# Side-chain changes in a minibinder designed against a Pyramidobacter DZANK-type protein

An arginine projecting from a target loop, met by a pair of binder aspartates, was the most distinctive residue of the site. The target was a DZANK-type domain-containing protein from Pyramidobacter, and its designed partner was a helical minibinder of 74 residues. All structures and outcomes described here were computed, and none was measured.

Target sequence: MRKKIVTCLLLLALAASAAQARSYIAQLCSNCAFGDRRRYCVKCGAYTFDKGVPARLCENCGFGDRWRYCVKCGAYTFGRGAPAVLCENCGFGDRKKHCLKCGRYLFD

Starting binder sequence: SVEEFFRLRRQAQEAAMELDDAIYLAEWEAREAGKPPGGFSPAAIREIIEKAARVSELEAQMFRVLLELEDEDD

Target residues are identified as such throughout, and all others belong to the binder. In the starting model, the binder's first helix lay across several target loops. D20 and D21 paired with the arginine, target R56, while E14 and E18 formed salt bridges with target K97 and K96, respectively. Q13, E14 and M17 gathered around target F107. Farther along the helix, Y24 and W28 rested on target P83, and R31 met target R80. Each mutant was made from the best design available at the time, called the working design, and compared with it.

(1) Bearing E14->D, the binder was predicted to bind with about the same strength. The shorter side chain in the first helix no longer lay against target F107 but kept the salt bridge to target K97, which suggested that charge mattered more here than reach. The bridge between E18 and target K96 also disappeared. The mutation was not retained.

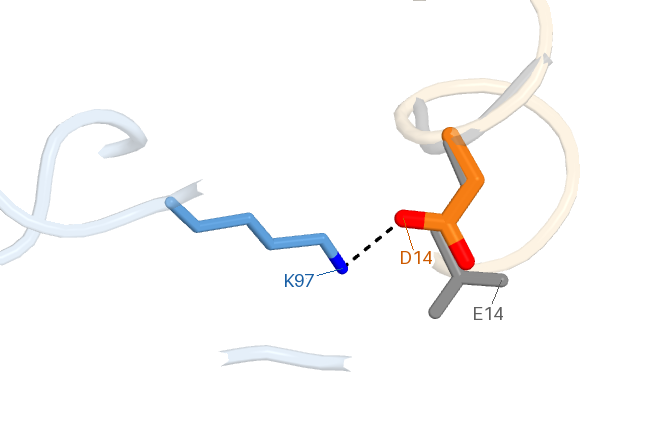
The E14->D mutation beside target K97, with the old side chain in gray, the new one in orange and the target in blue. In every panel, a dashed line is a polar contact in that particular model; only those that persist from model to model count as bonds in the text.

(2) Introducing Y24->Q lowered predicted binding sharply. The tyrosine had rested against target I25 and P83 while hydrogen bonding to target Q27 and the backbone of target G81. The mutant could not be placed reliably on the target. Glutamine can form hydrogen bonds, but it probably could not replace a ring that both covered nonpolar surface and held a hydroxyl in position. Y24 was kept.

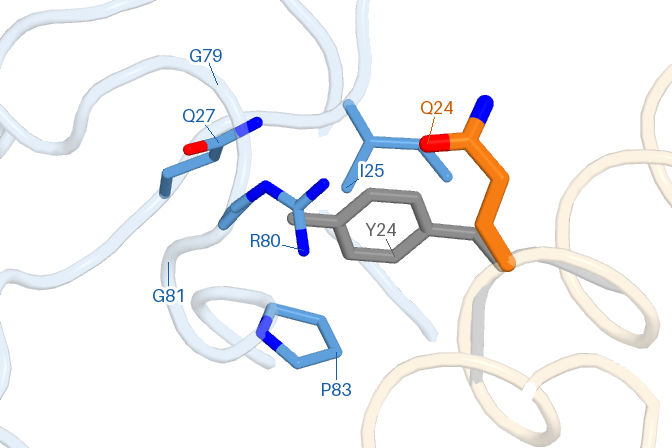
Y24->Q among target I25, Q27, G81 and P83.

(3) According to the model, R10->Y, E18->D, D20->N and W28->Y together likely diminished binding. The binder shifted, and Y10 gained hydrogen bonds to target D94 and K97 and a contact with target F107. However, D18 and N20 lacked the former salt bridges to target K96 and R56, and the smaller ring at position 28 exchanged target R38 for target G81. These losses along the first helix may have outweighed the gains, although no mutation could be blamed individually. The set was discarded.

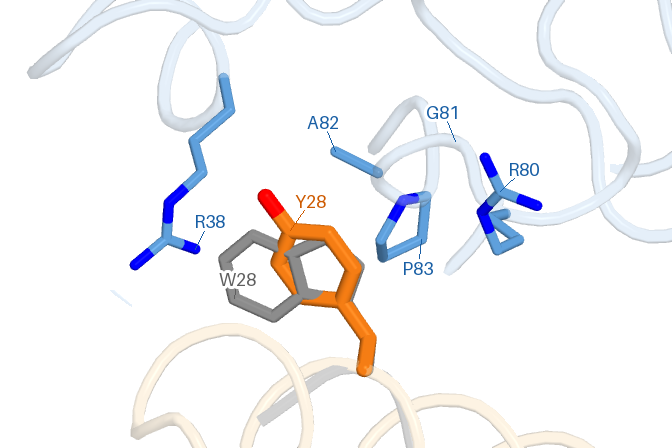
W28->Y with target R38, G81, A82 and P83.

(4) The combination of R9->K, D21->E, L25->F and I49->L was expected to weaken the complex. E21 preserved the contacts with target P54 and R56 and reached target I25, while F25 settled against target P83, which leucine had only grazed. K9 brushed target L12 and A16, and position 49 in the second helix remained without a stable partner. The contacts did not explain the decline, and the working design stood.

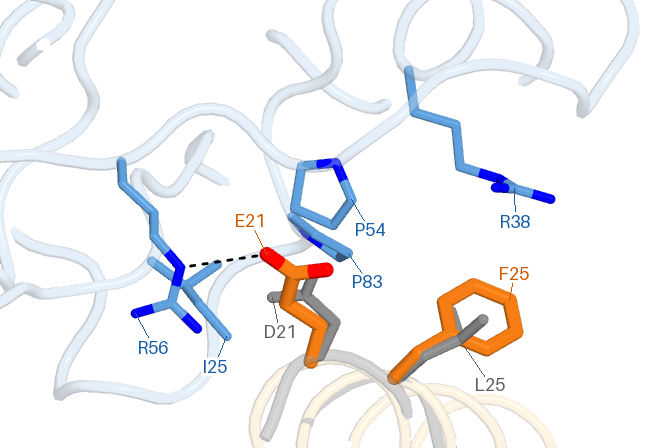
D21->E and L25->F near target I25, P54, R56 and P83.

(5) Against the working design, F40->M was predicted to leave binding essentially unchanged. Neither side chain at this loop position made lasting contact with the target, so exchanging one hydrophobic group for another presumably had little bearing on the interface. The phenylalanine stayed.

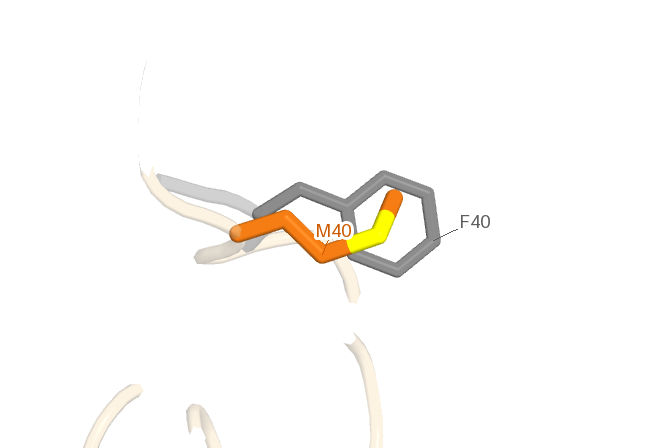
F40->M, with no target residue near enough to be drawn.

(6) With E14->K, the binder was modelled as binding far less strongly, and no dependable arrangement of the complex emerged. The glutamate had paired with target K97 and touched target F107. Because aspartate had been tolerated here, the likely cause was the charge reversal, which would set a lysine against target K96 and K97. The mutant was set aside.

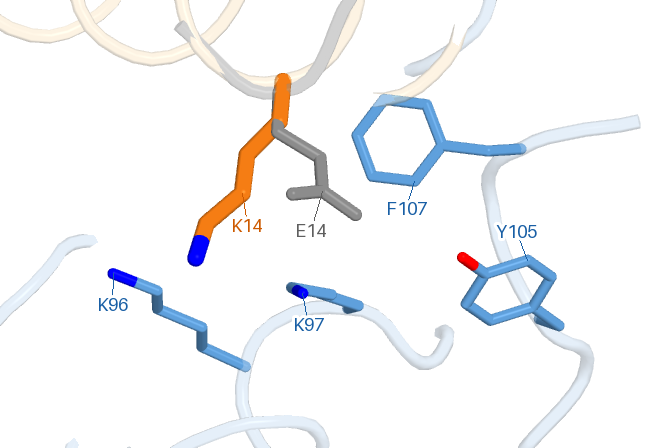
E14->K near target K96, K97, Y105 and F107.

(7) Introducing E18->W greatly reduced computed binding, and the mutation was dropped. The tryptophan lay against target K96 where the glutamate had formed a salt bridge. That loss was an incomplete explanation, since the same bridge had vanished without penalty in mutant 1. Removing a negative charge near the target's lysines, or adding a bulky ring there, may have mattered more.

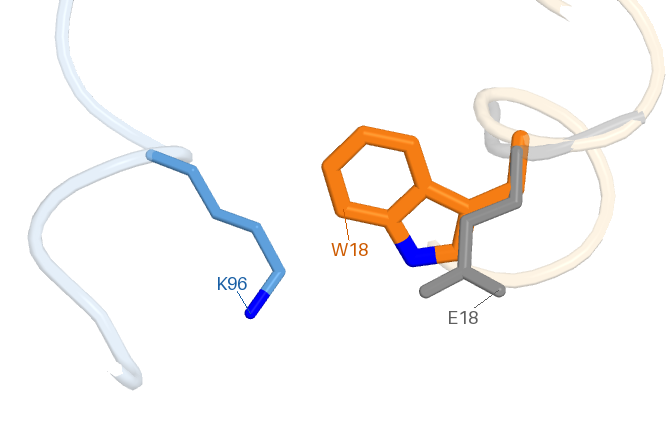
E18->W beside target K96.

(8) The model indicated that E14->L, W28->H, R31->Q and G38->T likely diminished binding severely. No bound position could be assigned with confidence. The set removed the acid facing target K97, shrank the ring that had covered target R38, A82 and P83, and replaced the arginine bonded to the backbone of target R80. The loop residue G38 had no regular partner. Any of the interface changes could have contributed, and none was carried forward.

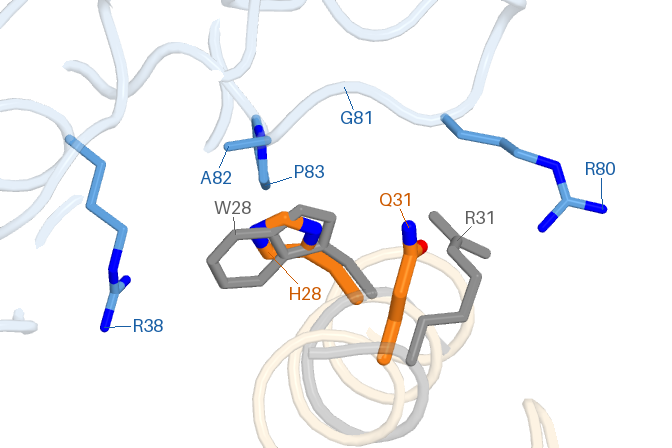
W28->H and R31->Q with target R38, R80, A82 and P83.

(9) Together, Q13->Y, Y24->L, W28->Y and R31->D were expected to weaken the complex greatly. The original residues had spanned the site from target F107 to target R80, and the mutant's placement was uncertain. Leucine at position 24 could not supply the tyrosine's hydrogen bonds to target Q27 and G81. This was a plausible cause, though inseparable from the other changes, and the working design was unaltered.

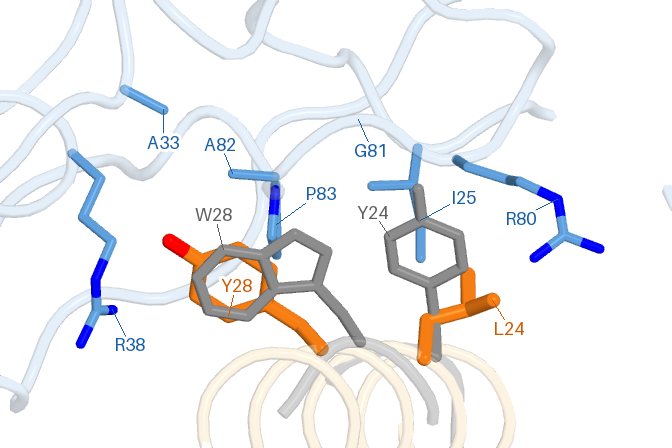
Y24->L and W28->Y near target I25, R38, G81 and P83.

(10) Relative to the working design, L19->Q, D20->N, D21->S and Y24->Q were predicted to give a much poorer binder. The model settled on no trustworthy complex. L19 had made no persistent contact, but both acids facing target R56 were now neutral. Since Y24->Q alone had caused a large loss, the added cost of removing them could not be judged. The set was rejected.

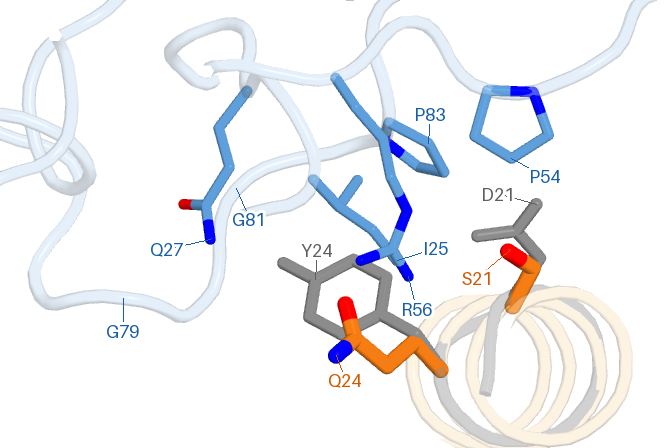
Y24->Q and D21->S with target I25, Q27, P54, R56 and P83.

(11) Bearing I23->T, the binder was predicted to bind more strongly. Neither isoleucine nor threonine at this first-helix position engaged the target steadily, so the contacts offered no explanation. A smaller, more polar neighbor of Y24 might have acted indirectly through the binder's own structure. This mutant became the working design.

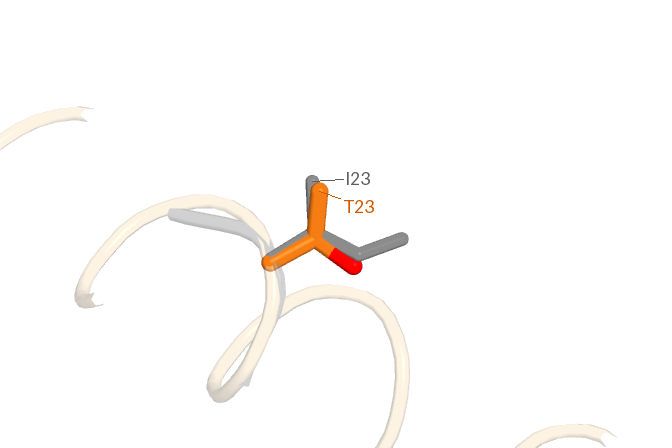
I23->T, with no target residue within drawing distance.

(12) Introducing E59->Q raised predicted binding. In the second helix, the glutamate had leaned on target S17, whereas the glutamine hydrogen bonded to the backbone of target A15 and A16. An amide can donate hydrogen bonds to backbone carbonyls and a carboxylate cannot, which may account for the gain. The binder also shifted relative to the target's hydrophobic N-terminal helix. F5 moved from target L9 and A13 to target L11, L14 and A15, and F6 left target L9. The mutation was carried forward with I23->T.

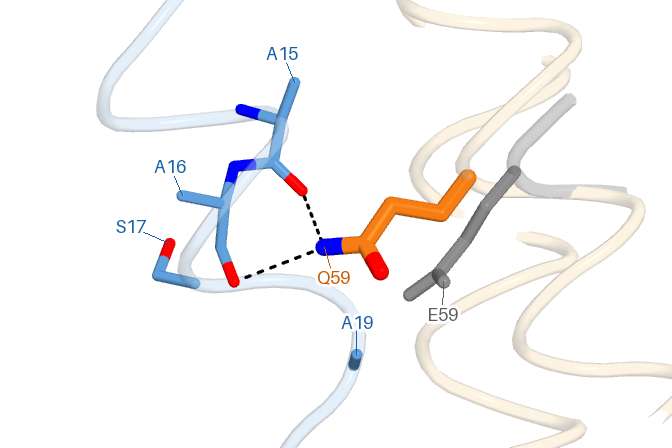
E59->Q alongside target A15, A16, S17 and A19.

(13) By the model's account, A12->S, E14->D, L69->M and E70->L likely enhanced binding. S12 kept the contact with target A18 and added a hydrogen bond to its backbone, while D14 maintained the bridge to target K97. At the end of the second helix, glancing contacts became closer packing, with M69 against target L11 and L70 against target C8. L70 and E72 also made backbone hydrogen bonds with target K4. Elsewhere, R9 bonded to target S17 and Q59 met target A19, although A16, M62 and F63 lost contacts with target alanines. E14->D had been neutral earlier, so the benefit probably arose among the other mutations. All four entered the working design.

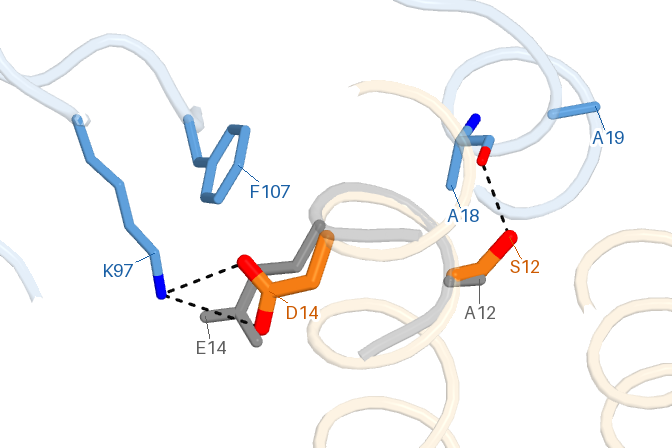
E14->D and A12->S with target A18, A19, K97 and F107.

(14) The set R9->E, Y24->W, R31->K and L66->K was expected to destabilize the complex severely, and it yielded no credible binding geometry. R9 had by now formed a salt bridge with target D108, which glutamate would tend to repel. L66 had lain against target L11 and L12, a poor setting for a charge. Tryptophan lacked the hydroxyl of Y24, and lysine altered the group facing target R80. These possible costs could not be separated, and the mutant was abandoned.

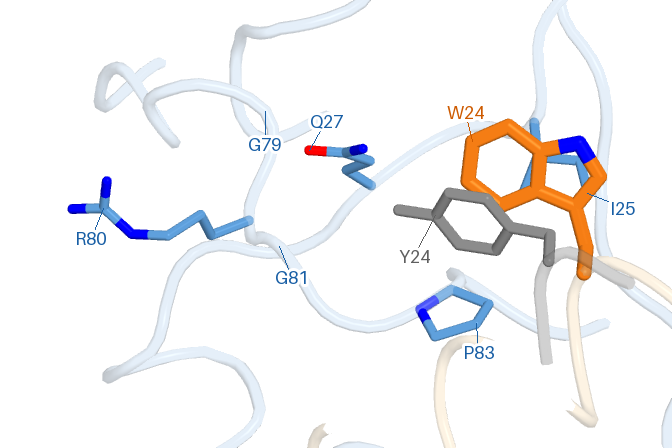
Y24->W among target I25, Q27, G81 and P83.

(15) Compared with the working design, V55->H was predicted to produce a far poorer binder. The valine in the second helix had fitted against target A19, but the histidine only skimmed target Q20. The complex rearranged, with F5 returning to target L9 and A13 and F6 to target L9, reversing the exchange seen in mutant 12. The larger, polar ring probably did not fit where the helices approached closely. V55 was retained.

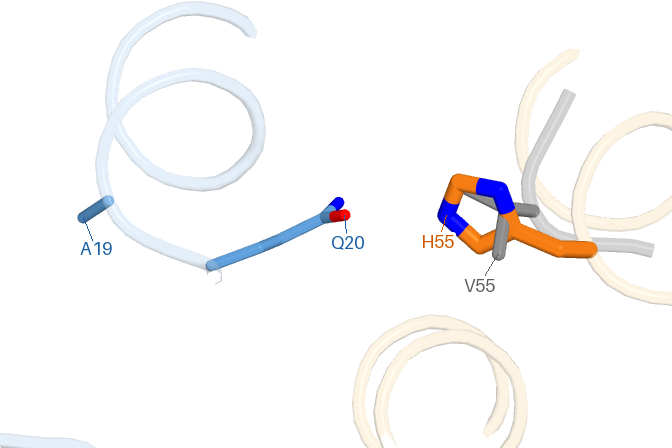
V55->H beside target A19 and Q20.

(16) Carrying R9->F, the binder was computed to bind less strongly. The arginine had hydrogen bonded to target S17 and the backbones of target L14 and D108, besides pairing with the charge of target D108. Phenylalanine offered only nonpolar contact with target L14 and A18. Although A16 regained target A19, Q13 lost its bond to target D108 and R10 withdrew from target F107. Packing apparently could not replace this polar network, and the arginine stayed.

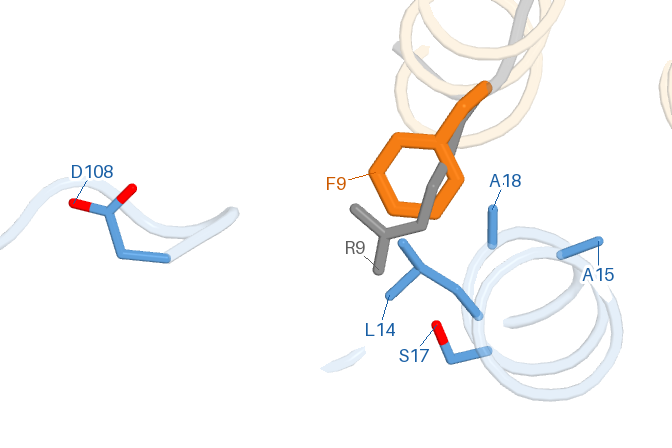
R9->F with target L14, S17, A18 and D108.

(17) Introducing D74->L left predicted binding about where it was. The C-terminal aspartate had scarcely reached target M1 and K4, and the leucine rested against target K4. An added contact at a presumably mobile chain end seemed to be worth little, and the mutation was not adopted.

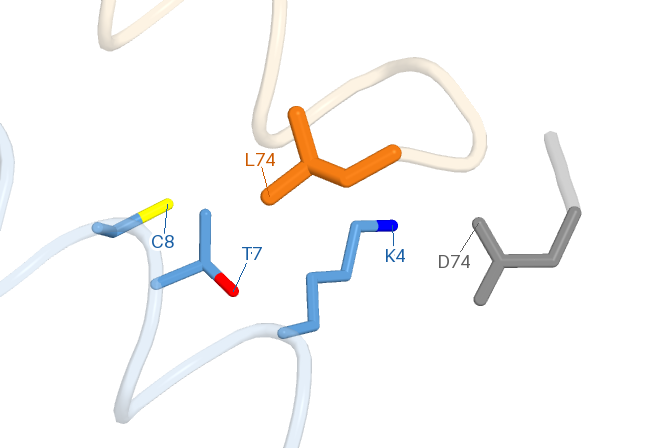
D74->L near target K4, T7 and C8.

(18) Judging from the model, F5->L, R9->L, Q13->D and D14->G likely diminished binding greatly, leaving the bound orientation unresolved. The set reduced the side chain covering target L11, L14 and A15, removed the charged partners of target D108 and K97, and put an acid where Q13 had bonded to target D108. Glycine may also have loosened the first helix. The individual effects remained unknown, and the set was discarded.

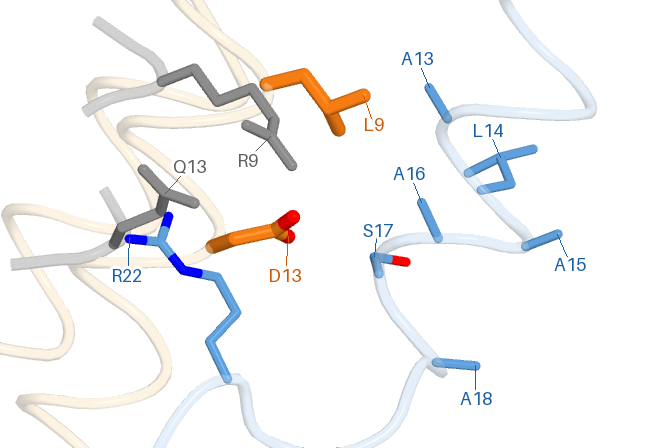
R9->L and Q13->D near target L14, A15, S17 and A18.

(19) Against the working design, D20->K, Y24->W, V55->Q and F63->L were predicted to leave a much weaker binder. No reliable complex was obtained. Lysine put a positive charge where D20 had paired with target R56, and tryptophan again replaced the hydrogen-bonding tyrosine. In the second helix, the residues touching target A19 and L12 were both altered. Repulsion and poor fit may each have contributed, and the mutations were not kept.

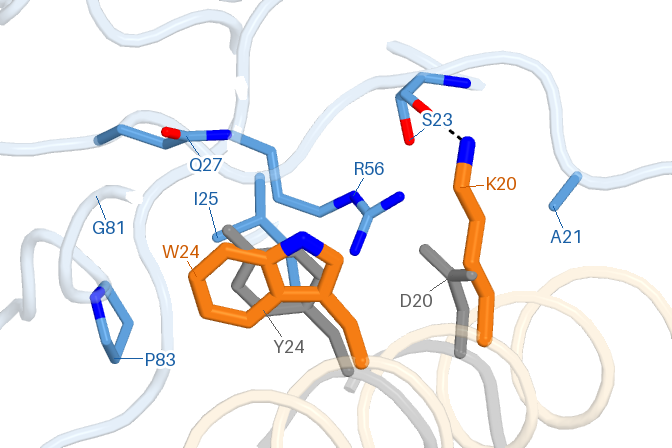
Y24->W and D20->K with target A21, I25, Q27, R56 and P83.

The best design overall was mutant 13, which differed from the start by A12->S, E14->D, I23->T, E59->Q, L69->M and E70->L. It was predicted to bind far better than the starting binder, and its interface was modelled with confidence.

Final binder sequence: SVEEFFRLRRQSQDAAMELDDATYLAEWEAREAGKPPGGFSPAAIREIIEKAARVSELQAQMFRVLLEMLDEDD

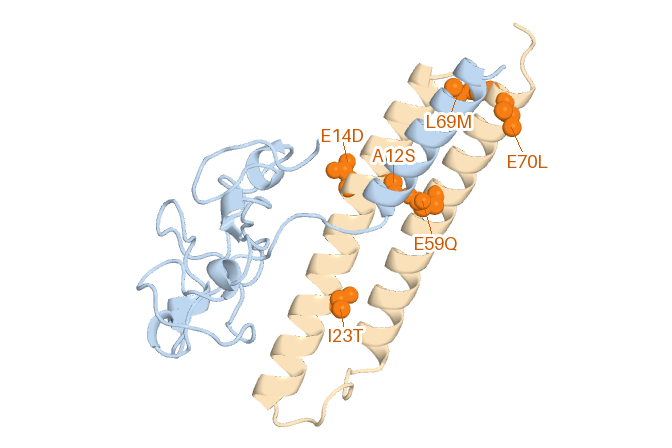
The whole final complex, with the target in pale blue, the binder in pale orange and the side chains that differ from the start as orange spheres.

Taken together, the predictions favored a binder that served two different surfaces. Toward the target's loops, they favored tyrosine at position 24, between target I25, Q27, G81 and P83, and an acid of either length at position 14, facing target K97. Arginine at position 9 was preferred to phenylalanine for linking target S17 and D108, and glutamate to tryptophan at position 18. The best design also kept D20 and D21 on target R56, Q13 and M17 on target F107, W28 on target P83 and R31 on target R80, although none of these was tested alone.

Toward the target's N-terminal helix, the predictions favored a compact valine at position 55 and an amide at position 59 that could bond to the target backbone. These accompanied a hydrophobic face made of F5, F6, M62, F63, L66, M69 and L70, and a small hydrogen-bonding serine at position 12. Threonine at position 23 was favored for reasons the contacts did not reveal. The clearest changes to avoid were a positive charge at position 14, loss of the tyrosine at position 24, and a ring at position 9, 18 or 55.